Client: A phenylalanine sits in the C-terminal tail of my target, a helix-turn-helix transcriptional regulator from Gammaproteobacteria. What does an antibody Fv need to bind that tail and the neighbouring helices?

The target is: MSNLQQPTLAVDRIISRAEFRSLTGISRTTEWRLSQKGLLPDCVIIDNVNLGYRESSYGIWLDKNSFAA

The starting Fv is: VH: QVQLVQSGAEVKKPGASVKVSCKASGYTFRYYPIHWVRQAPGQGLEWMGRILPLGGRTKYAPRLQDRVTMTRDTSTSTVYMELSSLRSEDTAVYYCARSPNIKRDYWGQGTTVTVSS VL: DVVMTQSPLSLPVTLGQPASISCKSSQSLLDEFGIMSLNWFQQRPGQSPRRLIYWASNRASGVPDRFSGSGSGTDFTLKISRVEAEDVGVYYCMQSLQGPLTFGQGTRLEIK

Modelled complex:
Amino acid sequence: MSNLQQPTLAVDRIISRAEFRSLTGISRTTEWRLSQKGLLPDCVIIDNVNLGYRESSYGIWLDKNSFAA
Amino acid sequence: QVQLVQSGAEVKKPGASVKVSCKASGYTFRYYPIHWVRQAPGQGLEWMGRILPLGGRTKYAPRLQDRVTMTRDTSTSTVYMELSSLRSEDTAVYYCARSPNIKRDYWGQGTTVTVSS
Amino acid sequence: DVVMTQSPLSLPVTLGQPASISCKSSQSLLDEFGIMSLNWFQQRPGQSPRRLIYWASNRASGVPDRFSGSGSGTDFTLKISRVEAEDVGVYYCMQSLQGPLTFGQGTRLEIK
């Protein structure tokens, strides 16, 4: 019992694909090309619908790609 | 009406430190990196580093990494750049700039830092 | 570090005439995404810099169409088709492929 501690849940909302393109300036074509190479943030897929990207995954992706303005 | 508003001009002696603030408004602060770029009188632009408000991670120019620290305060939408062990060569205008919305950037008005003995 | 070299460093131009500024990088600026990571900035007298061109050839928002960028690999050009009085200032190329981000030396455009 004492070793079972719920982690503090951070807000980890989903950034829609349209919002992601707006934030980054990446076109739909570029987003598709990057998805084929596995170079996008981790996405949330429900019933074969890509709902977008977790905020935490966006942050990690930005850190790796912040020089690619 | 994205705005980056910087703190006022500073006059410092060699060996001191300076901390410049850059307050962001008009957009979602956490989602956009903030860069710092400086310009010595009559000289070109020098990139100093950038901070990601989402998570607070930083990258610094190697020439400055031992003397520069960038932080942010998400509650006030403000980033800070601190440069220590100041030298006369650090006399410059210091700019913050928002990226990566590549189609449009936004720059602070610049903060003049003068280092003189 | 990626070295960015601009020429000319001083560019006097007659109003209404074209201007051309060269920028060369010490290595290819093509990234793994297929993007040419080259940017152009303008700094008018007494003002903060502003982005003119991103990805070598795309105009930033609000930039007049008399500005155009071209080039690939290591050789890039900024062109102004018809210079206007408001175009006076210093122009910088900058590579955004890898850290540290680096600027060219600047090209001062003046009306003669």
């Amino acid at each position: 019992m004492s070793n079972l501690q719920q982690p503090t849940l951070a807000v980890d909302r989903i950034i829609s694909r349209a919002e992601f393109r707006s934030l980054t300036g990446i076109s739909r074509t570029t987003e598709w090309r990057l998805s084929q190479k596995g170079l996008l943030p981790d996405c949330v897929i429900i019933d074969n619908v890509n709902l977008g990207y977790r905020e935490s995954s966006y942050g990690i992706w930005l850190d790796k790609n912040s020089f690619a303005a | 009406q994205v705005q980056l508003v910087q703190s006022g001009a500073e006059v410092k002696k060699p060996g001191a430190s300076v901390k410049v603030s850059c307050k962001a408004s008009g957009y979602t602060f956490r989602y956009y990196p903030i860069h710092w770029v400086r310009q010595a009188p009559g000289q070109g632009l020098e990139w100093m580093g950038r901070i990601l408000p989402l998570g607070g991670r930083t990258k610094y120019a190697p020439r400055l990494q031992d003397r520069v620290t960038m932080t942010r305060d998400t509650s006030t939408s403000t980033v800070y750049m601190e440069l220590s062990s100041l030298r006369s060569e650090d006399t410059a205008v210091y700019y913050c700039a928002r990226s990566p919305n590549i189609k449009r950037d936004y720059w602070g008005q610049g903060t003049t830092v003068t280092v003189s003995s | 570090d990626v070295v960015m070299t601009q020429s000319p460093l001083s560019l006097p131009v007659t109003l209404g005439q074209p201007a051309s500024i060269s920028c060369k990088s010490s290595q290819s600026l093509l990234d793994e995404f297929g993007i040419m990571s080259l940017n152009w900035f303008q700094q008018r007298p007494g003002q903060s810099p502003r982005r003119l061109i991103y990805w070598a050839s795309n105009r930033a928002s609000g930039v007049p169409d008399r500005f155009s960028g071209s080039g690939s690999g290591t050789d890039f050009t900024l062109k102004i088709s018809r210079v206007e009085a408001e175009d006076v200032g210093v122009y910088y190329c900058m590579q955004s492929l890898q850290g540290p981000l680096t600027f060219g030396q600047g090209t001062r455009l003046e009306i003669k």

Consultant: The structures and the effects of each change are computed predictions about the interface, not measurements. Numbering runs sequentially along each chain. Changes are always in the binder, whose residues I mark VH or VL; unmarked residues are the target's.

Client: Take VH Arg30Lys/Tyr32Trp/Arg57Tyr. The arginines form salt bridges with Glu55 and Asp63, and the tyrosine rests on Leu23.

Consultant: Predicted affinity is far lower. No reliable bound arrangement emerges, so contacts cannot identify the cause. The starting design remains our baseline, the best so far.

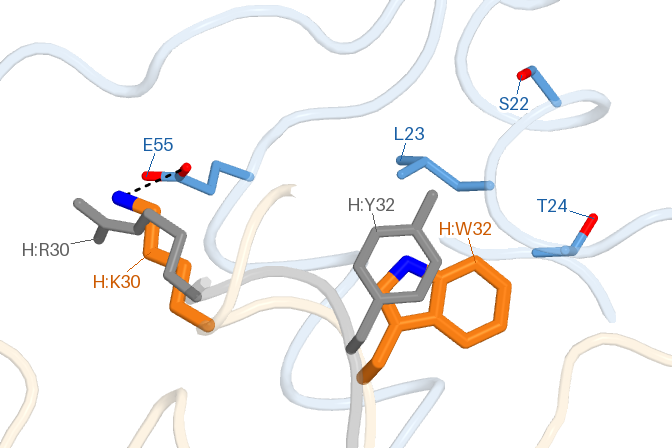
VH Arg30Lys/Tyr32Trp near Leu23 and Glu55, with old side chains gray, new ones orange and target residues blue. Here and below, any dashes link polar atoms that lie close in one sampled model; the text goes by what most predictions agree on, which may be fewer bonds.

Client: What about VL Glu32Lys/Gly99Leu? The glutamate has no lasting contact, and the glycine grazes Phe67.

Consultant: This is a predicted gain, and both changes enter the baseline. VL Lys32 hydrogen-bonds to Asn65, VL Leu99 brushes Ser66, and VL Phe33 and VL Ile35 settle against Phe67. A closer fit around the tail may explain it, though neither change is tested alone.

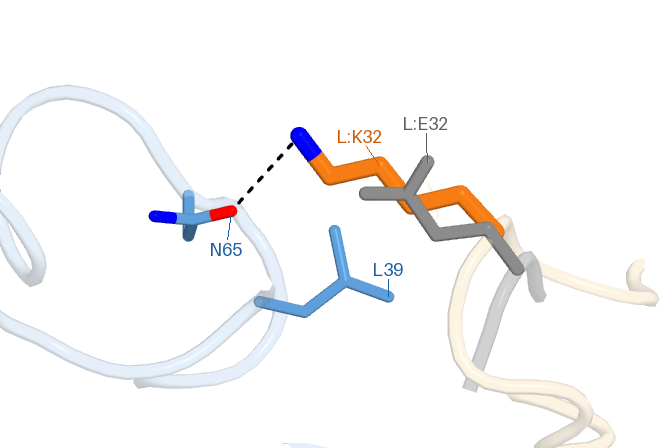
VL Glu32Lys beside Leu39 and Asn65.

Client: And VH Tyr32Gly/His35Asn/Leu52Phe? The tyrosine lies on Leu23, the histidine skims Ala69, and the leucine meets Gly59 and Leu62.

Consultant: Predicted affinity is lower. VH Phe52 contacts Leu62 and Asp63, but VH Gly32 hardly reaches Leu62, and VH Asn35 only brushes Ala68. VH Tyr31 also loses Tyr58, so replacing its neighbour's ring with flexible glycine may loosen the loop.

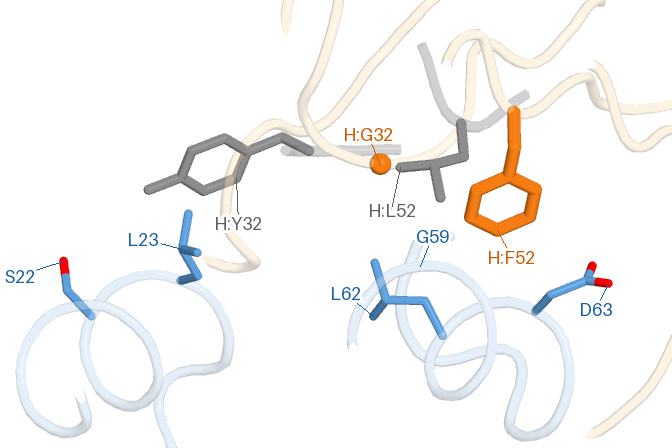
VH Tyr32Gly/Leu52Phe with Leu23, Leu62 and Asp63.

Client: Consider VH Tyr31Ile/Arg50Tyr/Arg57Ser. Both arginines pair with Asp63. The tyrosine hydrogen-bonds to Arg13 and Glu55, nestles against Ile15, Leu23 and Tyr58, and bonds to Tyr58 through its backbone.

Consultant: The predicted loss is large, with no dependable model of the complex. Removing a well-surrounded ring together with the charges facing Asp63 plausibly strips away too much.

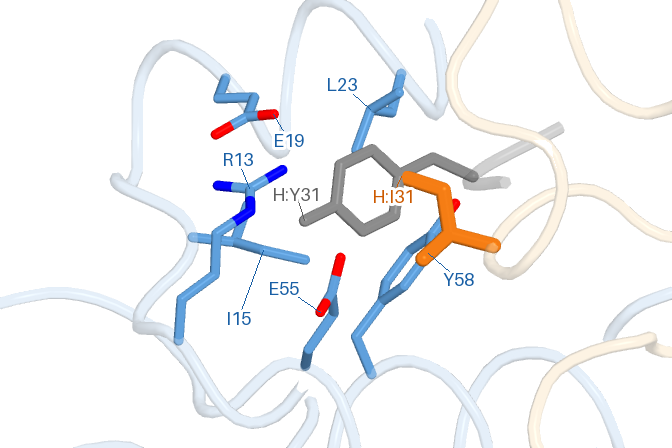
VH Tyr31Ile among Arg13, Ile15, Leu23, Glu55 and Tyr58.

Client: How does VH Arg57Tyr/Thr58Ile with VL Asp31Asn fare? The arginine bridges to Asp63, the threonine has no regular partner, and the aspartate grazes Phe67.

Consultant: Predicted affinity is higher, making this the baseline. VH Tyr57 lies against Gly59 and Asp63, while the other two positions gain no contacts. Glycine leaves the helix surface open, which may suit a flat ring, but the credit belongs to the set.

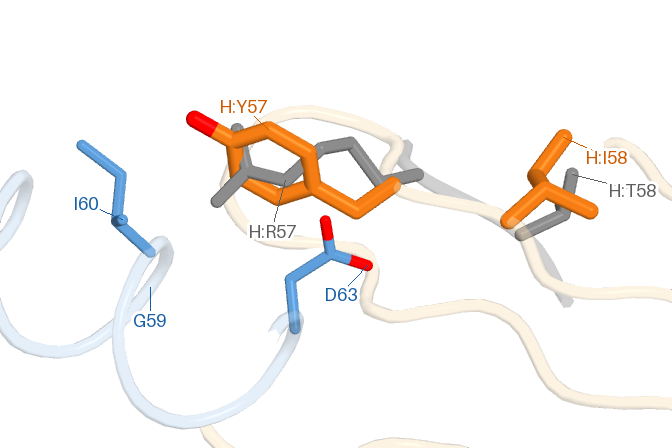
VH Arg57Tyr/Thr58Ile near Gly59, Ile60 and Asp63.

Client: Next is VH Tyr31Ile/Tyr57Ile with VL Lys32Ile. The first tyrosine sits between Arg13, Glu55 and Tyr58, the second covers Gly59 and Asp63, and the lysine now just skims Leu39 and Asn65.

Consultant: That brings a large predicted loss, and the binder's placement is uncertain. Isoleucine offers neither a flat ring nor side-chain hydrogen bonds. VH Tyr31Ile is again a suspect, though again it has company.

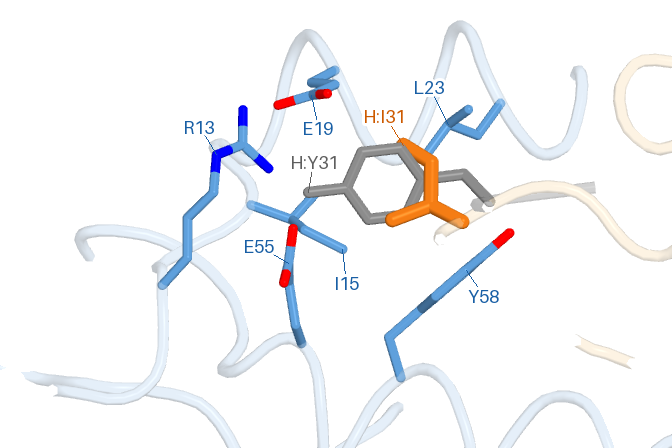
VH Tyr31Ile facing Arg13, Glu55 and Tyr58.

Client: What of VH Arg30Asp with VL Phe33Leu/Gln98Asp? The arginine pairs with Glu55, the phenylalanine contacts Leu34, Leu39, Asn65 and Phe67, and the glutamine brushes Ser66.

Consultant: This candidate's predicted affinity is much lower. VH Asp30 loses the salt bridge, VL Leu33 keeps the hydrophobic partners but not Asn65, and VL Asp98 still brushes Ser66. Reversing the charge near Glu55 probably contributes, as may the smaller hydrophobic side chain.

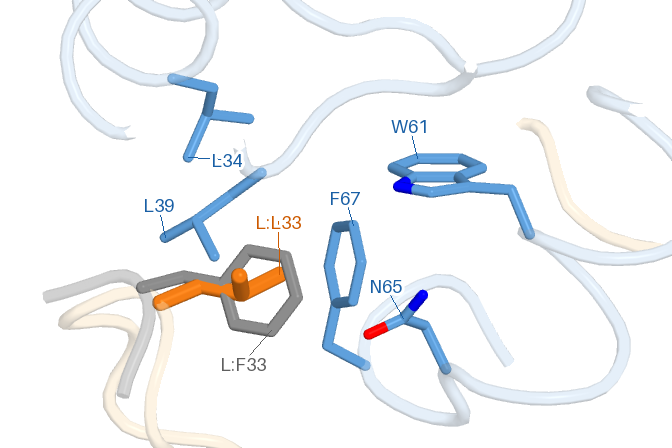
VL Phe33Leu with Leu34, Leu39, Asn65 and Phe67.

Client: Suppose we take VH Tyr31Trp with VL Phe33Asn/Leu97Met. The tyrosine bonds to Arg13 and Glu55, the phenylalanine covers the patch around Phe67, and the leucine's backbone bonds to Ser66.

Consultant: A large predicted loss follows, without a trustworthy structure to inspect. Tryptophan may be too bulky for the tyrosine's niche, and asparagine too polar for the hydrophobic patch.

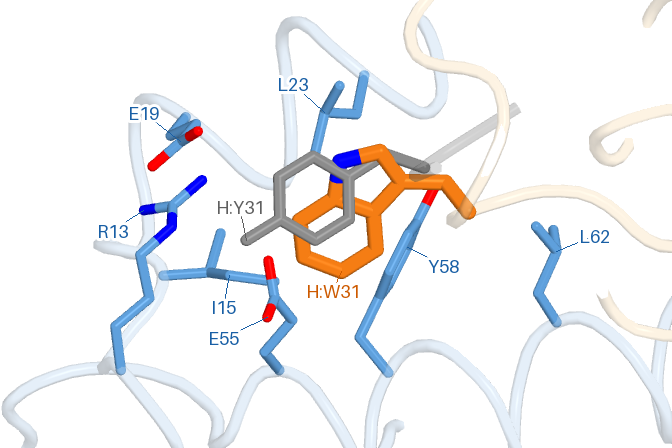
VH Tyr31Trp among Arg13, Leu23, Glu55 and Tyr58.

Client: And VH Ile102Thr/Lys103Pro with VL Ser37Gln? The isoleucine bonds backbone to backbone with Thr24 and touches Ala68, the lysine lies on Gly25, and the serine grazes Phe67.

Consultant: Here predicted affinity is lower. Neither new VH residue holds a contact, and VL Gln37 still only grazes Phe67. Proline restricts the backbone and may bend CDR-H3, the third VH binding loop, away from Thr24.

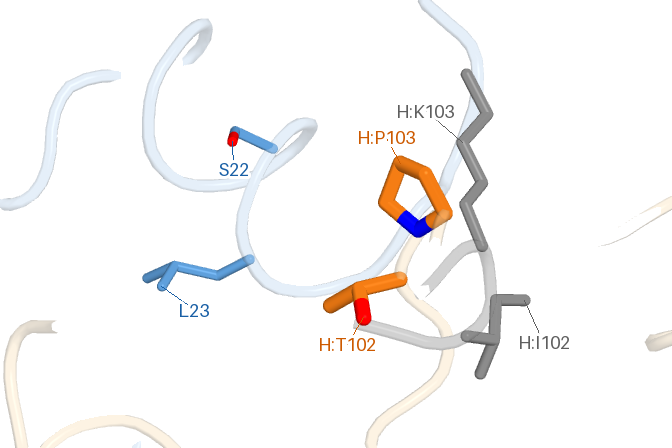
VH Ile102Thr/Lys103Pro near Ser22 and Leu23, with the old binder overlaid on the new pose.

Client: What happens with VH Pro100Tyr and VL Gly34Tyr/Leu97His? The proline rests on Leu62 and Ala68, the glycine has no stable partner, and the leucine's backbone bonds to Ser66.

Consultant: They give a predicted loss. VH Tyr100 finds no lasting contact, although VL Tyr34 reaches Lys37 and VL His97 keeps the backbone bond. The compact proline probably fits where tyrosine cannot.

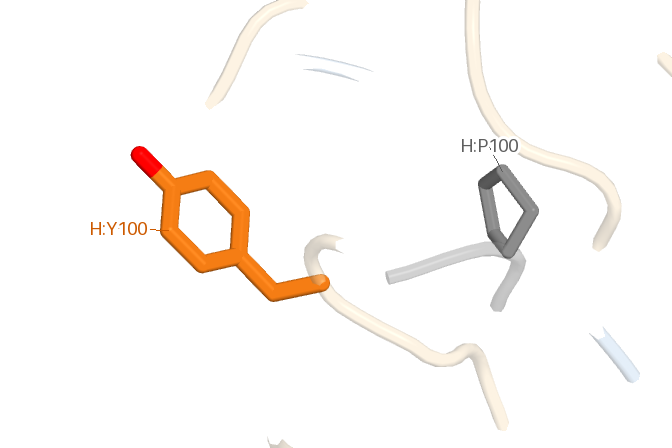
VH Pro100Tyr, with the old binder overlaid on the new pose and no target residue close enough to draw.

Client: Take VH Asn101Thr/Lys103Leu with VL Leu99Asn. The asparagine bonds to the backbones of Ser22 and Leu23 and touches Thr24, the lysine meets Gly25, and the leucine now rests on Ser66.

Consultant: Predicted affinity comes out lower. VH Thr101 touches Ala68 instead, and the other two disengage. Losing the hydrogen bonds at the end of the target helix is a likely cost.

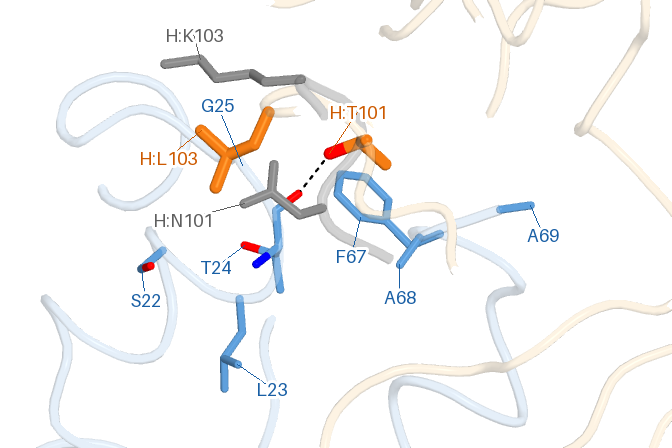
VH Asn101Thr/Lys103Leu with Ser22, Leu23, Gly25 and Ala68.

Client: How about VH Tyr57Arg with VL Lys32Glu/Ile35Phe? The tyrosine covers Gly59 and Asp63, the lysine skims Leu39 and Asn65, and the isoleucine leans on Phe67.

Consultant: Predicted affinity is essentially unchanged, so the baseline stays. VH Arg57 regains its salt bridge to Asp63 and lies along Gly59 and Ile60. VL Glu32 skims the same residues as the lysine, and VL Phe35 lightly meets Thr30, Arg33 and Leu34. The effects may be small or may cancel.

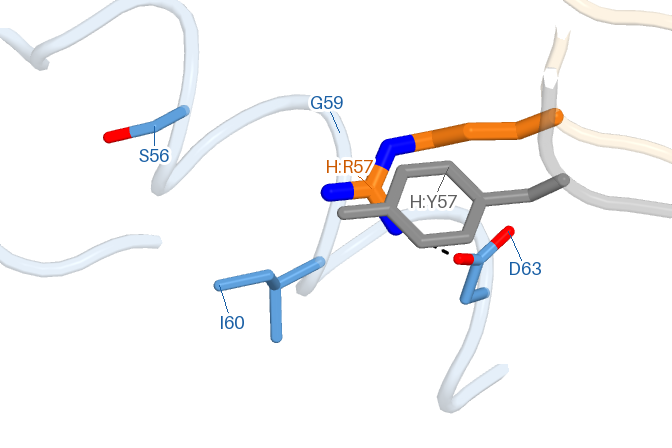
VH Tyr57Arg beside Gly59, Ile60 and Asp63.

Client: What does VH Arg30Lys/Tyr32Trp do on this baseline? The old residues still engage Glu55 and Leu23, respectively.

Consultant: The pair produces a predicted loss. Both new residues keep those partners, so their own contacts don't explain it. Elsewhere, VH Pro100 loses Leu62 and VH Lys103 loses Gly25, suggesting that the larger ring may nudge CDR-H3.

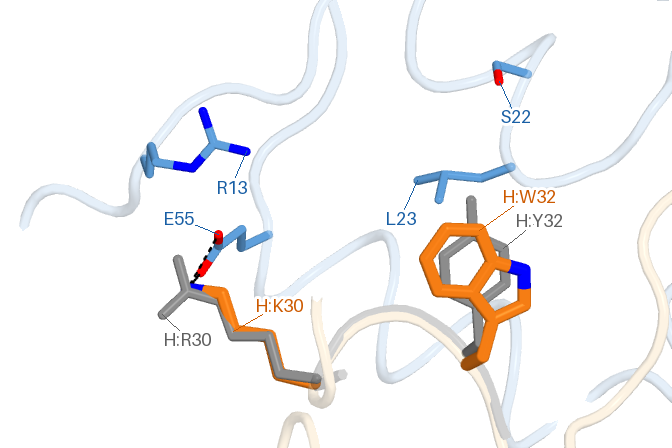
VH Arg30Lys/Tyr32Trp near Arg13, Leu23 and Glu55.

Client: Consider VH Pro33Leu with VL Ile35Phe/Ser37Ala. The proline sits on Leu62, the isoleucine leans on Phe67, and the serine grazes that same ring.

Consultant: Predicted affinity is higher, and all three join the baseline. VH Leu33 keeps Leu62, VL Phe35 brushes Thr30, Arg33 and Leu34, and VL Ala37 has no persistent contact. VL Lys32 bonds to Asn65 and VL Phe33 adds Trp61, but those contacts also appear in losing candidates. Leucine may fit Leu62 better, though the contacts leave the cause open.

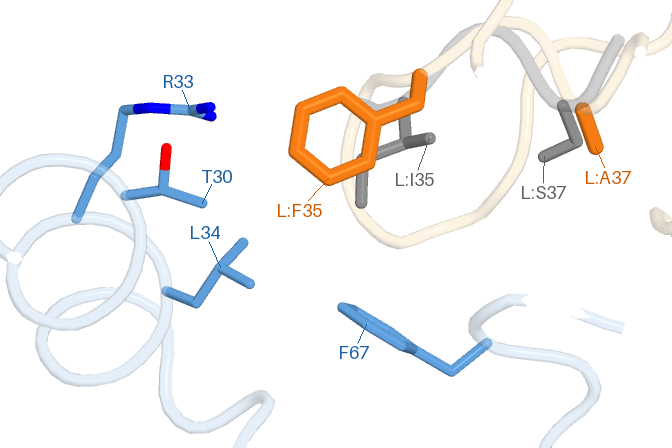
VL Ile35Phe/Ser37Ala with Thr30, Arg33, Leu34 and Phe67.

Client: And VH Tyr31His with VL Phe33Gly/Leu101Val? The tyrosine bonds to Arg13 and Glu55, the phenylalanine contacts Leu34, Leu39, Trp61, Asn65 and Phe67, and the leucine touches Ala69.

Consultant: The result is a predicted loss. VH His31 preserves the tyrosine's contacts except Arg13. VL Gly33 gains a backbone bond to Lys37 but gives up the ring's packing, and VL Val101 falls short of Ala69. The smaller side chains probably bury too little surface.

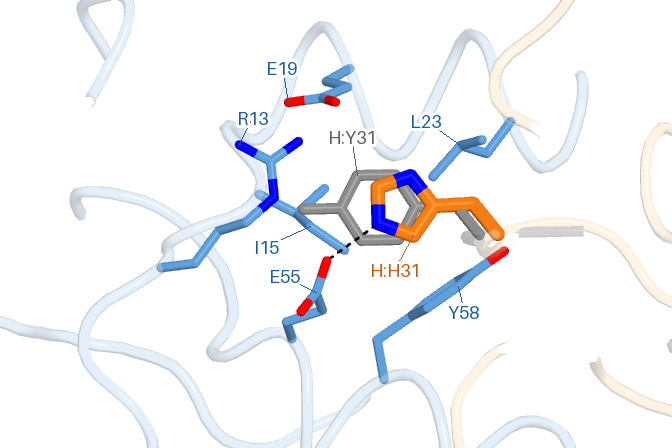
VH Tyr31His among Arg13, Ile15, Glu55 and Tyr58.

Client: What about VH Tyr57Thr with VL Phe33Arg/Leu97Ser? The tyrosine covers Gly59 and Asp63, the phenylalanine fills the patch around Phe67, and the leucine now only skims Ser66.

Consultant: Predicted affinity is lower. VH Thr57 hydrogen-bonds to Asp63, VL Arg33 to Asn65, and the backbone of VL Ser97 to Ser66, but packing against Gly59 and Leu34 is lost. The new bonds apparently fail to repay that, perhaps because polar groups must shed water to form them.

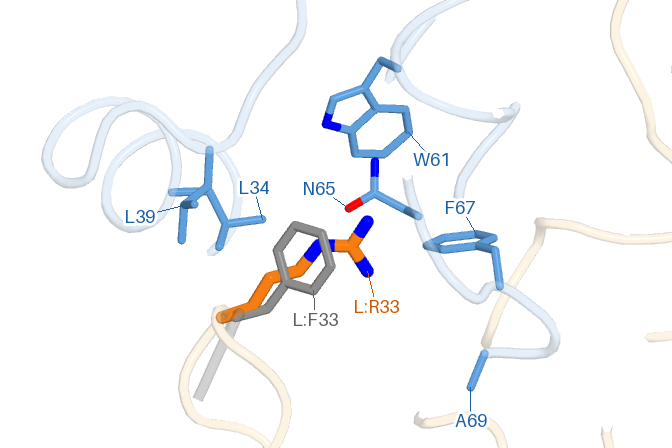
VL Phe33Arg beside Leu34, Leu39, Trp61, Asn65 and Phe67.

Client: Which design is best overall?

Consultant: It carries VH Pro33Leu/Arg57Tyr/Thr58Ile and VL Asp31Asn/Glu32Lys/Ile35Phe/Ser37Ala/Gly99Leu. Its predicted affinity is far higher than the starting design's, and its interface is modelled with confidence.

Its sequence is: VH: QVQLVQSGAEVKKPGASVKVSCKASGYTFRYYLIHWVRQAPGQGLEWMGRILPLGGYIKYAPRLQDRVTMTRDTSTSTVYMELSSLRSEDTAVYYCARSPNIKRDYWGQGTTVTVSS VL: DVVMTQSPLSLPVTLGQPASISCKSSQSLLNKFGFMALNWFQQRPGQSPRRLIYWASNRASGVPDRFSGSGSGTDFTLKISRVEAEDVGVYYCMQSLQLPLTFGQGTRLEIK

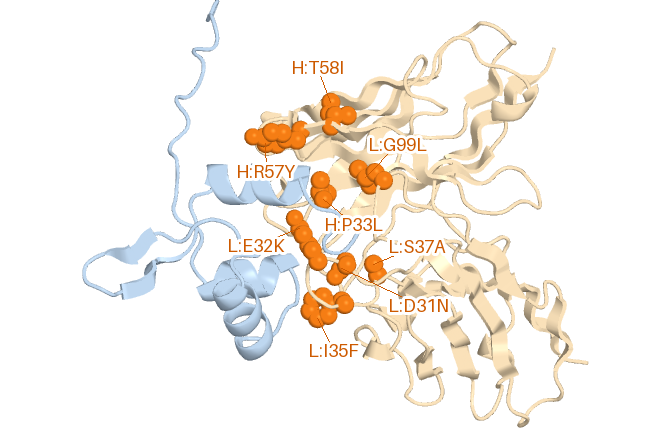
The whole final complex, with the target pale blue, the binder pale orange and side chains that differ from the start as orange spheres.

Client: So what does this target want from a binder?

Consultant: The predictions favor tyrosine at VH 31, combining ring packing with hydrogen bonds to Arg13 and Glu55, and phenylalanine at VL 33 against Leu34, Leu39, Trp61 and Phe67. Around these, they favor VH Arg30 opposite Glu55, VH Tyr32 on Leu23, and leucines at VH 33 and VH 52 on Leu62. VH 57 appears to accept tyrosine or arginine, both able to span Gly59 and Asp63. VH Pro100 through VH Lys103 are best kept, following the target's backbone from Ser22 to Gly25.

The predictions discourage shrinking or swapping those rings, placing an acid near Glu55, reshaping CDR-H3, and trading hydrophobic packing for polar contacts. Because the changes come in groups, each single-position preference remains an inference.